# Mutating a minibinder against ThiS

The binder covers a surface of the sulfur carrier protein ThiS made mostly of β-strands, where nonpolar side chains lie beside acidic ones and a short loop. It is a helical protein of 84 residues that meets this surface mainly through its first helix. All structures and binding effects here are model predictions, and experiments might show something different.

Target sequence: MPGGRRGGLRRDPKVQVISVQINGKKVELGEPTPLLVYLGRLGVDPRAVAVEHNGEIIQRSAFGDVLLRDGDRVEIVRMVGGGSSSAL

Starting binder: SKEEKKEILRQLALQRYRRLEENAGKKSPKYKKILDKFKEFMKNFDGKNEKSFEKLDKELEGVDPKEFDELGSLFSLFKKLYRQ

Predicted starting complex, target first:
Amino acid sequence: MPGGRRGGLRRDPKVQVISVQINGKKVELGEPTPLLVYLGRLGVDPRAVAVEHNGEIIQRSAFGDVLLRDGDRVEIVRMVGGGSSSAL
Amino acid sequence: SKEEKKEILRQLALQRYRRLEENAGKKSPKYKKILDKFKEFMKNFDGKNEKSFEKLDKELEGVDPKEFDELGSLFSLFKKLYRQ
């Protein structure tokens, strides 16, 4: 039993609504969410993006190892891989 | 690769800058001046403009604490970009 924390108002600890900041916007997720699952929900091809997670650029080979947790900050940017030059 | 990493950092900085520019109308004149300096840095990006970057860091010292987090975040990306 975790002692001393919210002892009088215990809620079901298995419900883990989390809040992450993605591209500057707060996003609430019903649970910690794998990065690849999140990208899939957006309809985003992981090969077409770069990701910064909590200040670190995540190698594409490591996308599968990233779990989005409460308080995380994520920036997702599309890379020039689809045939168009990016503007300034 | 080193060039790929620089391009990723550049795209992250552009995305952060565009977001800040969209919200700049509600910010202090000091904030807007600093943001304009970031715009100039992005136009002249060649990976070598470290001296101008040091001047920008000094500009952040006088920024409203409520506005500092946003500008500091962009500054950190530029710092990584020019130090790669």

Binder residues E7, I8, L9, Q11 and L12 lie over the target's A50, I57, V77 and M79. Farther along helix 1, Q15, R16 and R19 meet the target's N23, E52 and E75, while K80 in helix 4 hydrogen-bonds to the backbone of target G55.

Mutations are always in the binder, and in helix 1 unless noted. Each mutant is made from, and compared with, the parent sequence, meaning the best design so far.

## L12→Q + R16→V

Any binding penalty from L12→Q + R16→V? Yes, a large predicted penalty. In the parent sequence, L12 rests against target E52, I57 and V77, and R16 forms salt bridges with target E52 and E75. The mutant cannot be placed reliably on ThiS. Burying a polar amide and removing a positive charge could both contribute.

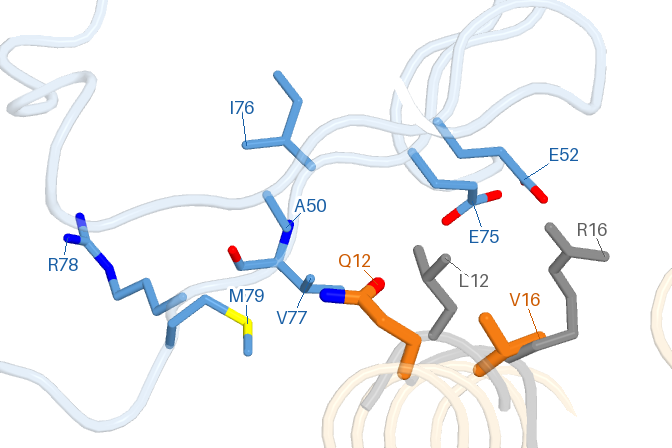
L12→Q + R16→V is overlaid on the parent's pose, with old side chains in gray, new ones in orange and target residues, including E52, E75 and V77, in blue. Here and below, any dashes link polar atoms that lie close in one sampled model; the text follows the consensus of the predictions, so the two can differ.

## Q15→M + R19→L

Would Q15→M + R19→L be a gain or a loss for binding? A heavy predicted loss. Q15 hydrogen-bonds to target N23, E75 and the I76 backbone, while R19 bonds to the N23 backbone and pairs with E75. Nonpolar replacements cannot reproduce this network, which may be why no convincing complex emerges.

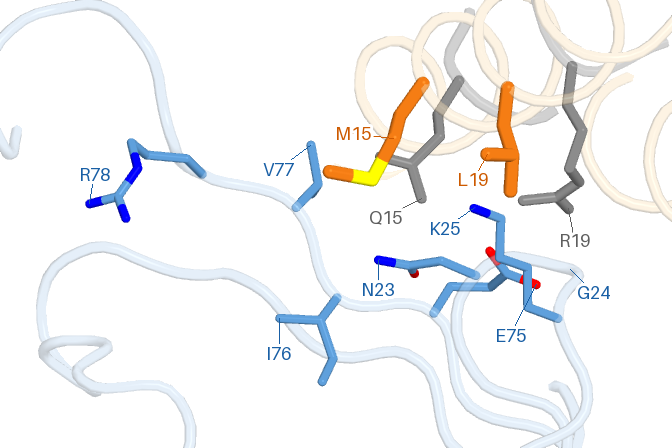
Q15→M + R19→L is shown with target N23, G24, E75 and I76.

## Q15→L + R19→Q

Does Q15→L + R19→Q make the binder stickier? No, it is predicted to be far less sticky, with no dependable binding position. Glutamine keeps position 19 polar but has no charge to offer target E75, and leucine cannot make Q15's hydrogen bonds.

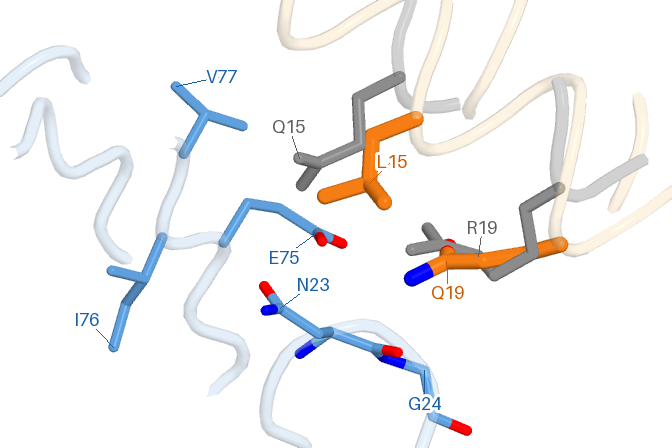
Q15→L + R19→Q appears with target N23, E75 and I76.

## R10→A + R19→K

What is the net effect of R10→A + R19→K? A large net loss in computed binding, and an uncertain placement. R10 has no lasting target contact. Lysine preserves R19's charge but may lack the reach and branched tip needed to engage both target N23 and E75. A cost from R10→A cannot be excluded.

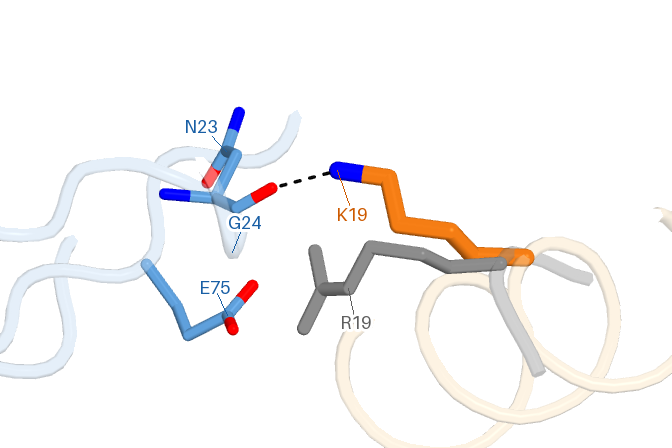
R19→K is shown with target N23, G24 and E75.

## L9→S + R16→V

If we make L9→S + R16→V, do we lose affinity? Yes, predicted affinity falls sharply, and no clear bound arrangement remains. Serine offers little to replace L9's packing against target I57. Valine cannot form R16's salt bridges and is also less suited to a helix.

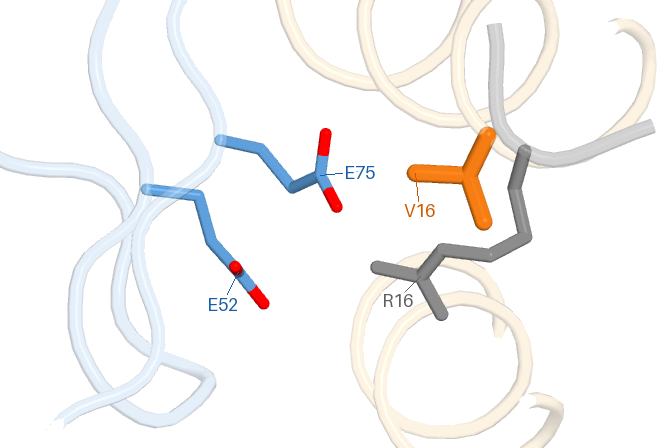
R16→V is shown with target E52 and E75.

## E7→D + R10→E + L12→Q + R19→M

Is there a binding penalty from E7→D + R10→E + L12→Q + R19→M? Yes, a severe one is predicted, leaving the binding geometry unresolved. The mutations shorten E7, which touches target M79, make position 12 polar and remove the R19 charge that pairs with target E75. The helix also becomes more negative, probably a poor match for this acidic site.

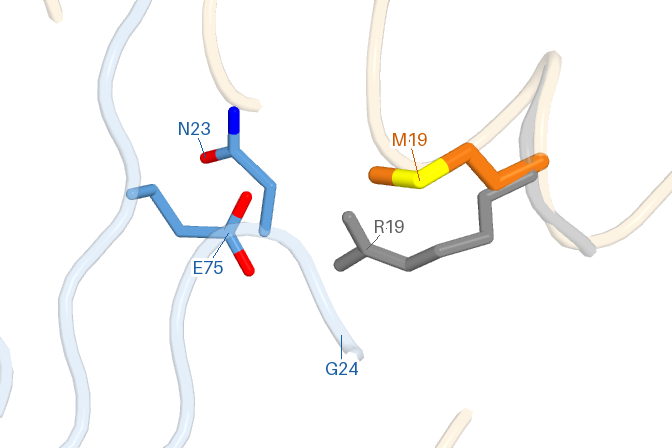
R19→M is overlaid on the parent's pose beside target N23, G24 and E75.

## L9→I + L20→Y

Would L9→I + L20→Y be a gain or a loss for binding? A predicted gain. I9 leans on target I57 as L9 does, and neither leucine nor tyrosine at position 20 keeps a steady hold on the target, so the contacts do not explain the improvement. Both mutations are carried forward into the parent sequence.

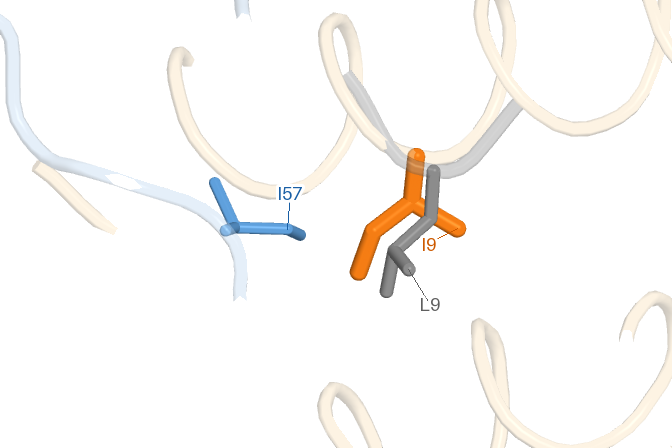
L9→I is shown with target I57.

## E4→D + E7→V + Q15→M + R16→N

Does E4→D + E7→V + Q15→M + R16→N make the binder stickier? No, much less sticky in the prediction, which finds no trustworthy fit. E4 only grazes target R60 and L88, and E7 rests on target M79. The likelier costs are losing Q15's hydrogen bonds and replacing R16, which in this parent sequence forms a salt bridge with target E52 and lies against E75.

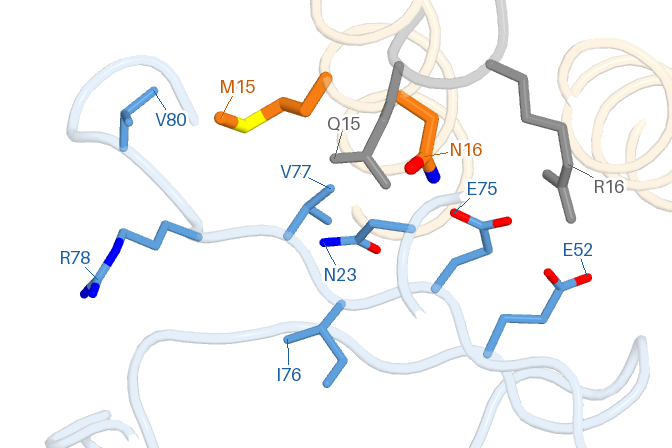
Q15→M + R16→N appears with target N23, E52, E75 and I76.

## E4→P + Q15→L + R16→A + R19→Y

What is the net effect of E4→P + Q15→L + R16→A + R19→Y? A steep loss in predicted binding, with no settled position on the target. The side chains that bond to target N23, E52 and E75 are replaced together, probably dismantling the polar end of the interface. Proline might also disturb the start of the helix.

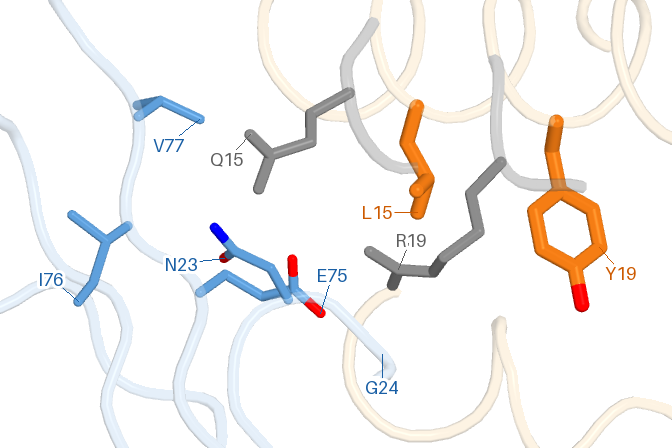
Q15→L + R19→Y is overlaid on the parent's pose near target N23, E75 and I76.

## R16→K + R19→L

If we make R16→K + R19→L, do we lose affinity? Yes, computed affinity falls. K16 retains the salt bridge to target E52 and the contact with E75. L19 still touches target N23 but gives up the backbone hydrogen bond, the G24 contact and the E75 salt bridge. Binder E7 also leaves target M79. These changes point toward position 19, though neither mutation is tested alone.

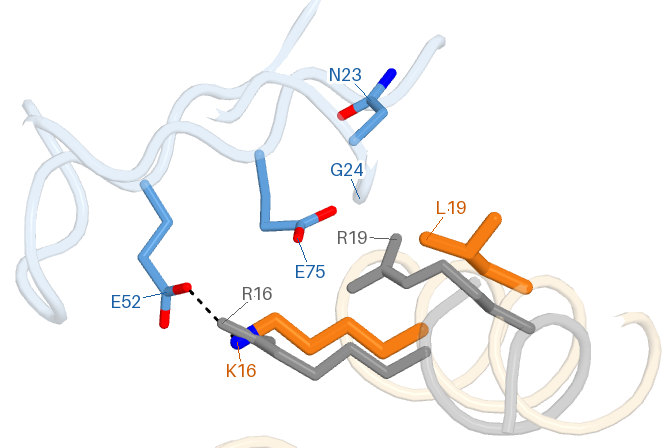
R16→K + R19→L is shown with target N23, G24, E52 and E75.

## E4→V + I8→V + Q15→T + R16→Y

Any binding penalty from E4→V + I8→V + Q15→T + R16→Y? Yes, a large one is expected. V4 gains packing against target A87 and L88, and V8 keeps I8's contacts with target A50, I57 and M79. However, the short T15 loses glutamine's hydrogen bonds and scarcely reaches target E75 and V77. Y16 trades the salt bridge to target E52 for a hydrogen bond, and binder K80 releases target G55. The polar losses seem to outweigh the added packing.

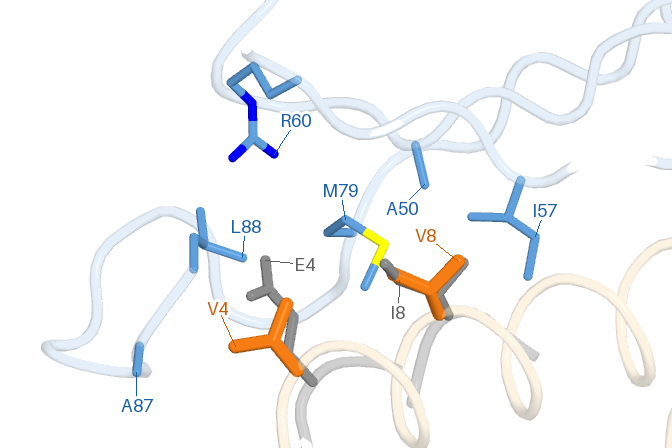
E4→V + I8→V appears with target A50, I57, M79, A87 and L88.

## E7→V + I8→L + L12→K + Q15→H

Is E7→V + I8→L + L12→K + Q15→H a gain or a loss for binding? A major predicted loss, with contacts too uncertain to read. Lysine at position 12 might seem suited to target E52 and E75, but it would also put a charge against nonpolar I57 and V77. Histidine may miss Q15's bonding partners, and the other mutations could alter packing near target M79.

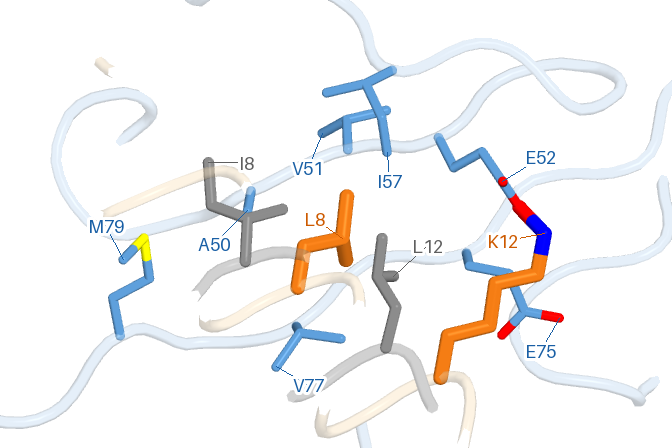
I8→L + L12→K is shown with target A50, E52, I57 and V77.

## I8→G + Q15→L

Does I8→G + Q15→L make the binder stickier? No, it is modelled as far less sticky and lacks a well-defined docking position. Glycine removes the side chain covering target A50, I57 and M79 and tends to loosen helices. Leucine again leaves Q15's polar partners unserved.

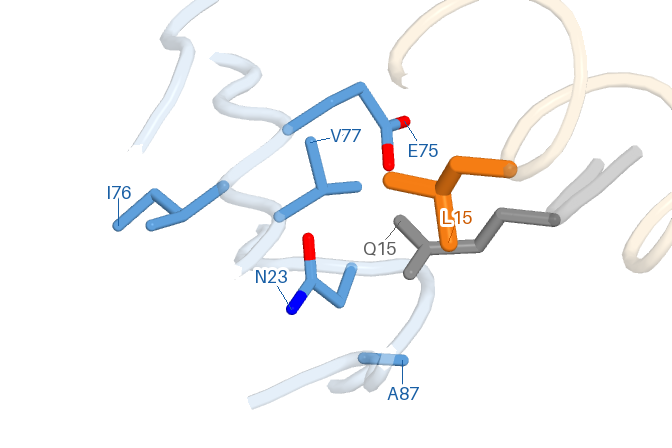
Q15→L is shown with target N23, E75, I76 and V77.

## I8→A + R19→L

What does I8→A + R19→L do to binding overall? It brings a large predicted loss, and no reliable complex. Alanine suits a helix but probably covers too little of target A50, I57 and M79, while leucine cannot supply R19's polar bonds. The helix may therefore lose its grip toward both ends.

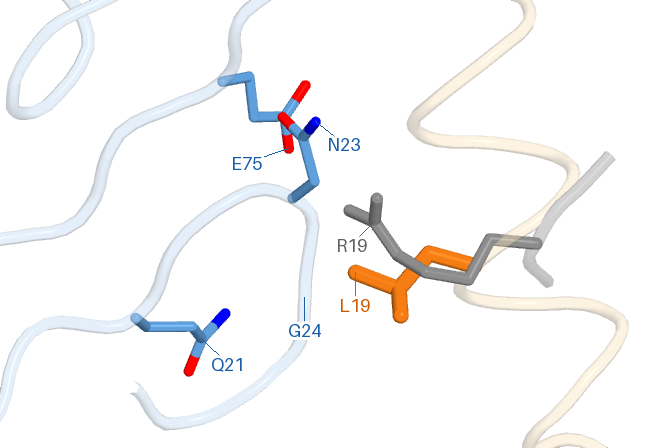
R19→L appears with target Q21, N23, G24 and E75.

## Q11→Y + R16→Y

Do we lose affinity with Q11→Y + R16→Y? Yes, predicted affinity drops greatly, and the binder's placement becomes doubtful. Q11 lies against target V77 and M79, where a bulky ring may not fit. Tyrosine at position 16 removes the charge paired with target E52.

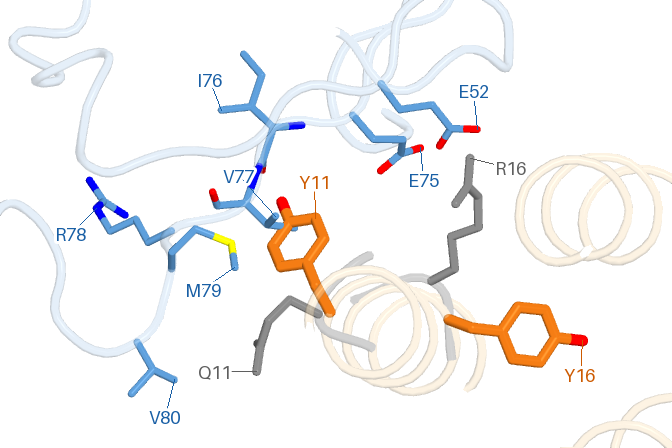
Q11→Y + R16→Y is overlaid on the parent's pose near target E52, E75, V77 and M79.

## E7→P + R16→A

Does E7→P + R16→A carry a binding penalty? Yes, a heavy computed penalty, with no credible bound structure. Proline lacks the backbone hydrogen that helices use for bonding and may distort the turn facing target M79. Alanine cannot maintain R16's salt bridge to target E52.

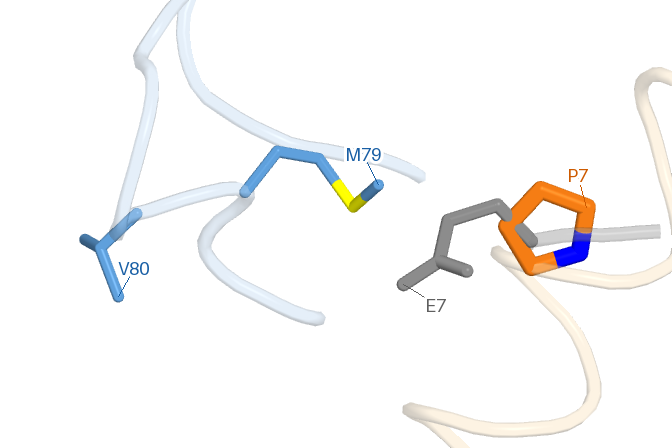
E7→P is shown with target M79 and V80.

## K5→M + E7→R + Q11→A + E61→A

Would K5→M + E7→R + Q11→A + E61→A be a gain or a loss for binding? A gain is predicted. Whereas K5 has no persistent contact, M5 settles against target I57. R7 meets target G83 in place of M79, and the small, helix-friendly A11 keeps the contacts with target V77 and M79. Position 61, in a binder loop, has no steady contact before or after.

Extra nonpolar cover over target I57 is a plausible benefit, but no mutation can be credited individually. All four join the parent sequence.

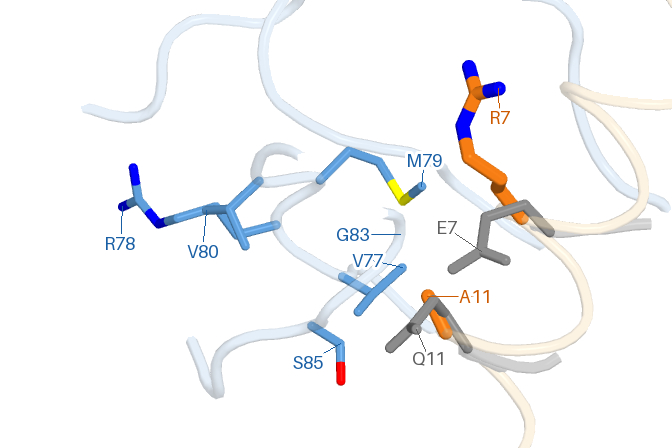
E7→R + Q11→A appears with target V77, M79 and G83.

## I8→L + A11→K

Does I8→L + A11→K make the binder stickier? No, it is predicted to be less sticky. L8 keeps target A50 and I57 and adds M79, while K11 touches target V77 and M79 as alanine does. The contacts alone do not explain the decline. Leucine's shape may fit less well, or lysine may be poorly suited to its nonpolar neighbors.

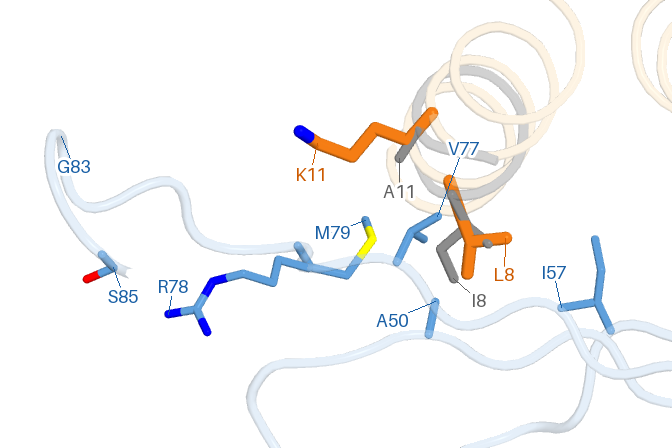
I8→L + A11→K is shown with target A50, I57, V77 and M79.

## M5→N + I8→V

What is the net effect of M5→N + I8→V? A net loss in predicted binding. N5 gives up methionine's contact with target I57 and only brushes Q59. V8 still reaches target A50 and I57, but with a smaller side chain. Both changes plausibly thin the nonpolar packing.

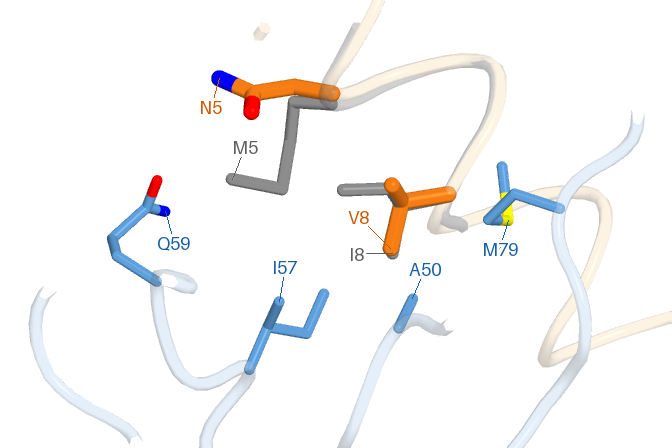
M5→N + I8→V appears with target A50, I57, Q59 and M79.

## The resulting design

The best design carries K5→M + E7→R + L9→I + Q11→A + L20→Y + E61→A. It is predicted to bind far better than the starting binder, and its interface is modelled with confidence.

Final binder: SKEEMKRIIRALALQRYRRYEENAGKKSPKYKKILDKFKEFMKNFDGKNEKSFEKLDKELAGVDPKEFDELGSLFSLFKKLYRQ

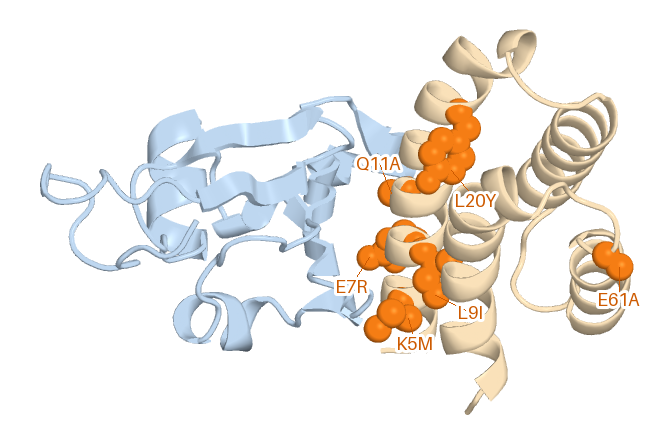
The whole final complex shows the target in pale blue and the binder in pale orange, with side chains that differ from the start as orange spheres.

## What ThiS wants from a binder

The predictions favor a helix with a nonpolar stretch followed by a polar, positively charged one. Because every mutant combines mutations, preferences at single positions are inferences.

In the nonpolar stretch, they favor substantial hydrophobic side chains at binder positions 5, 8 and 12: methionine on target I57, isoleucine on A50 and I57, and leucine across I57 and V77. Alanine suffices at position 11, against target V77 and M79, and position 7 accommodates arginine beside target G83.

In the polar stretch, they favor Q15 for hydrogen bonds to target N23, E75 and the I76 backbone, a positive charge at position 16 for target E52, and R19 to link target N23 and E75. Binder K80 adds a bond to the target's G55 backbone.

The predictions argue against shrinking I8, making position 12 polar or charged, putting tyrosine or lysine at position 11, and introducing proline or glycine into helix 1. Above all, they favor keeping Q15, R16 and R19, since every mutant that replaces any of them is expected to bind less well.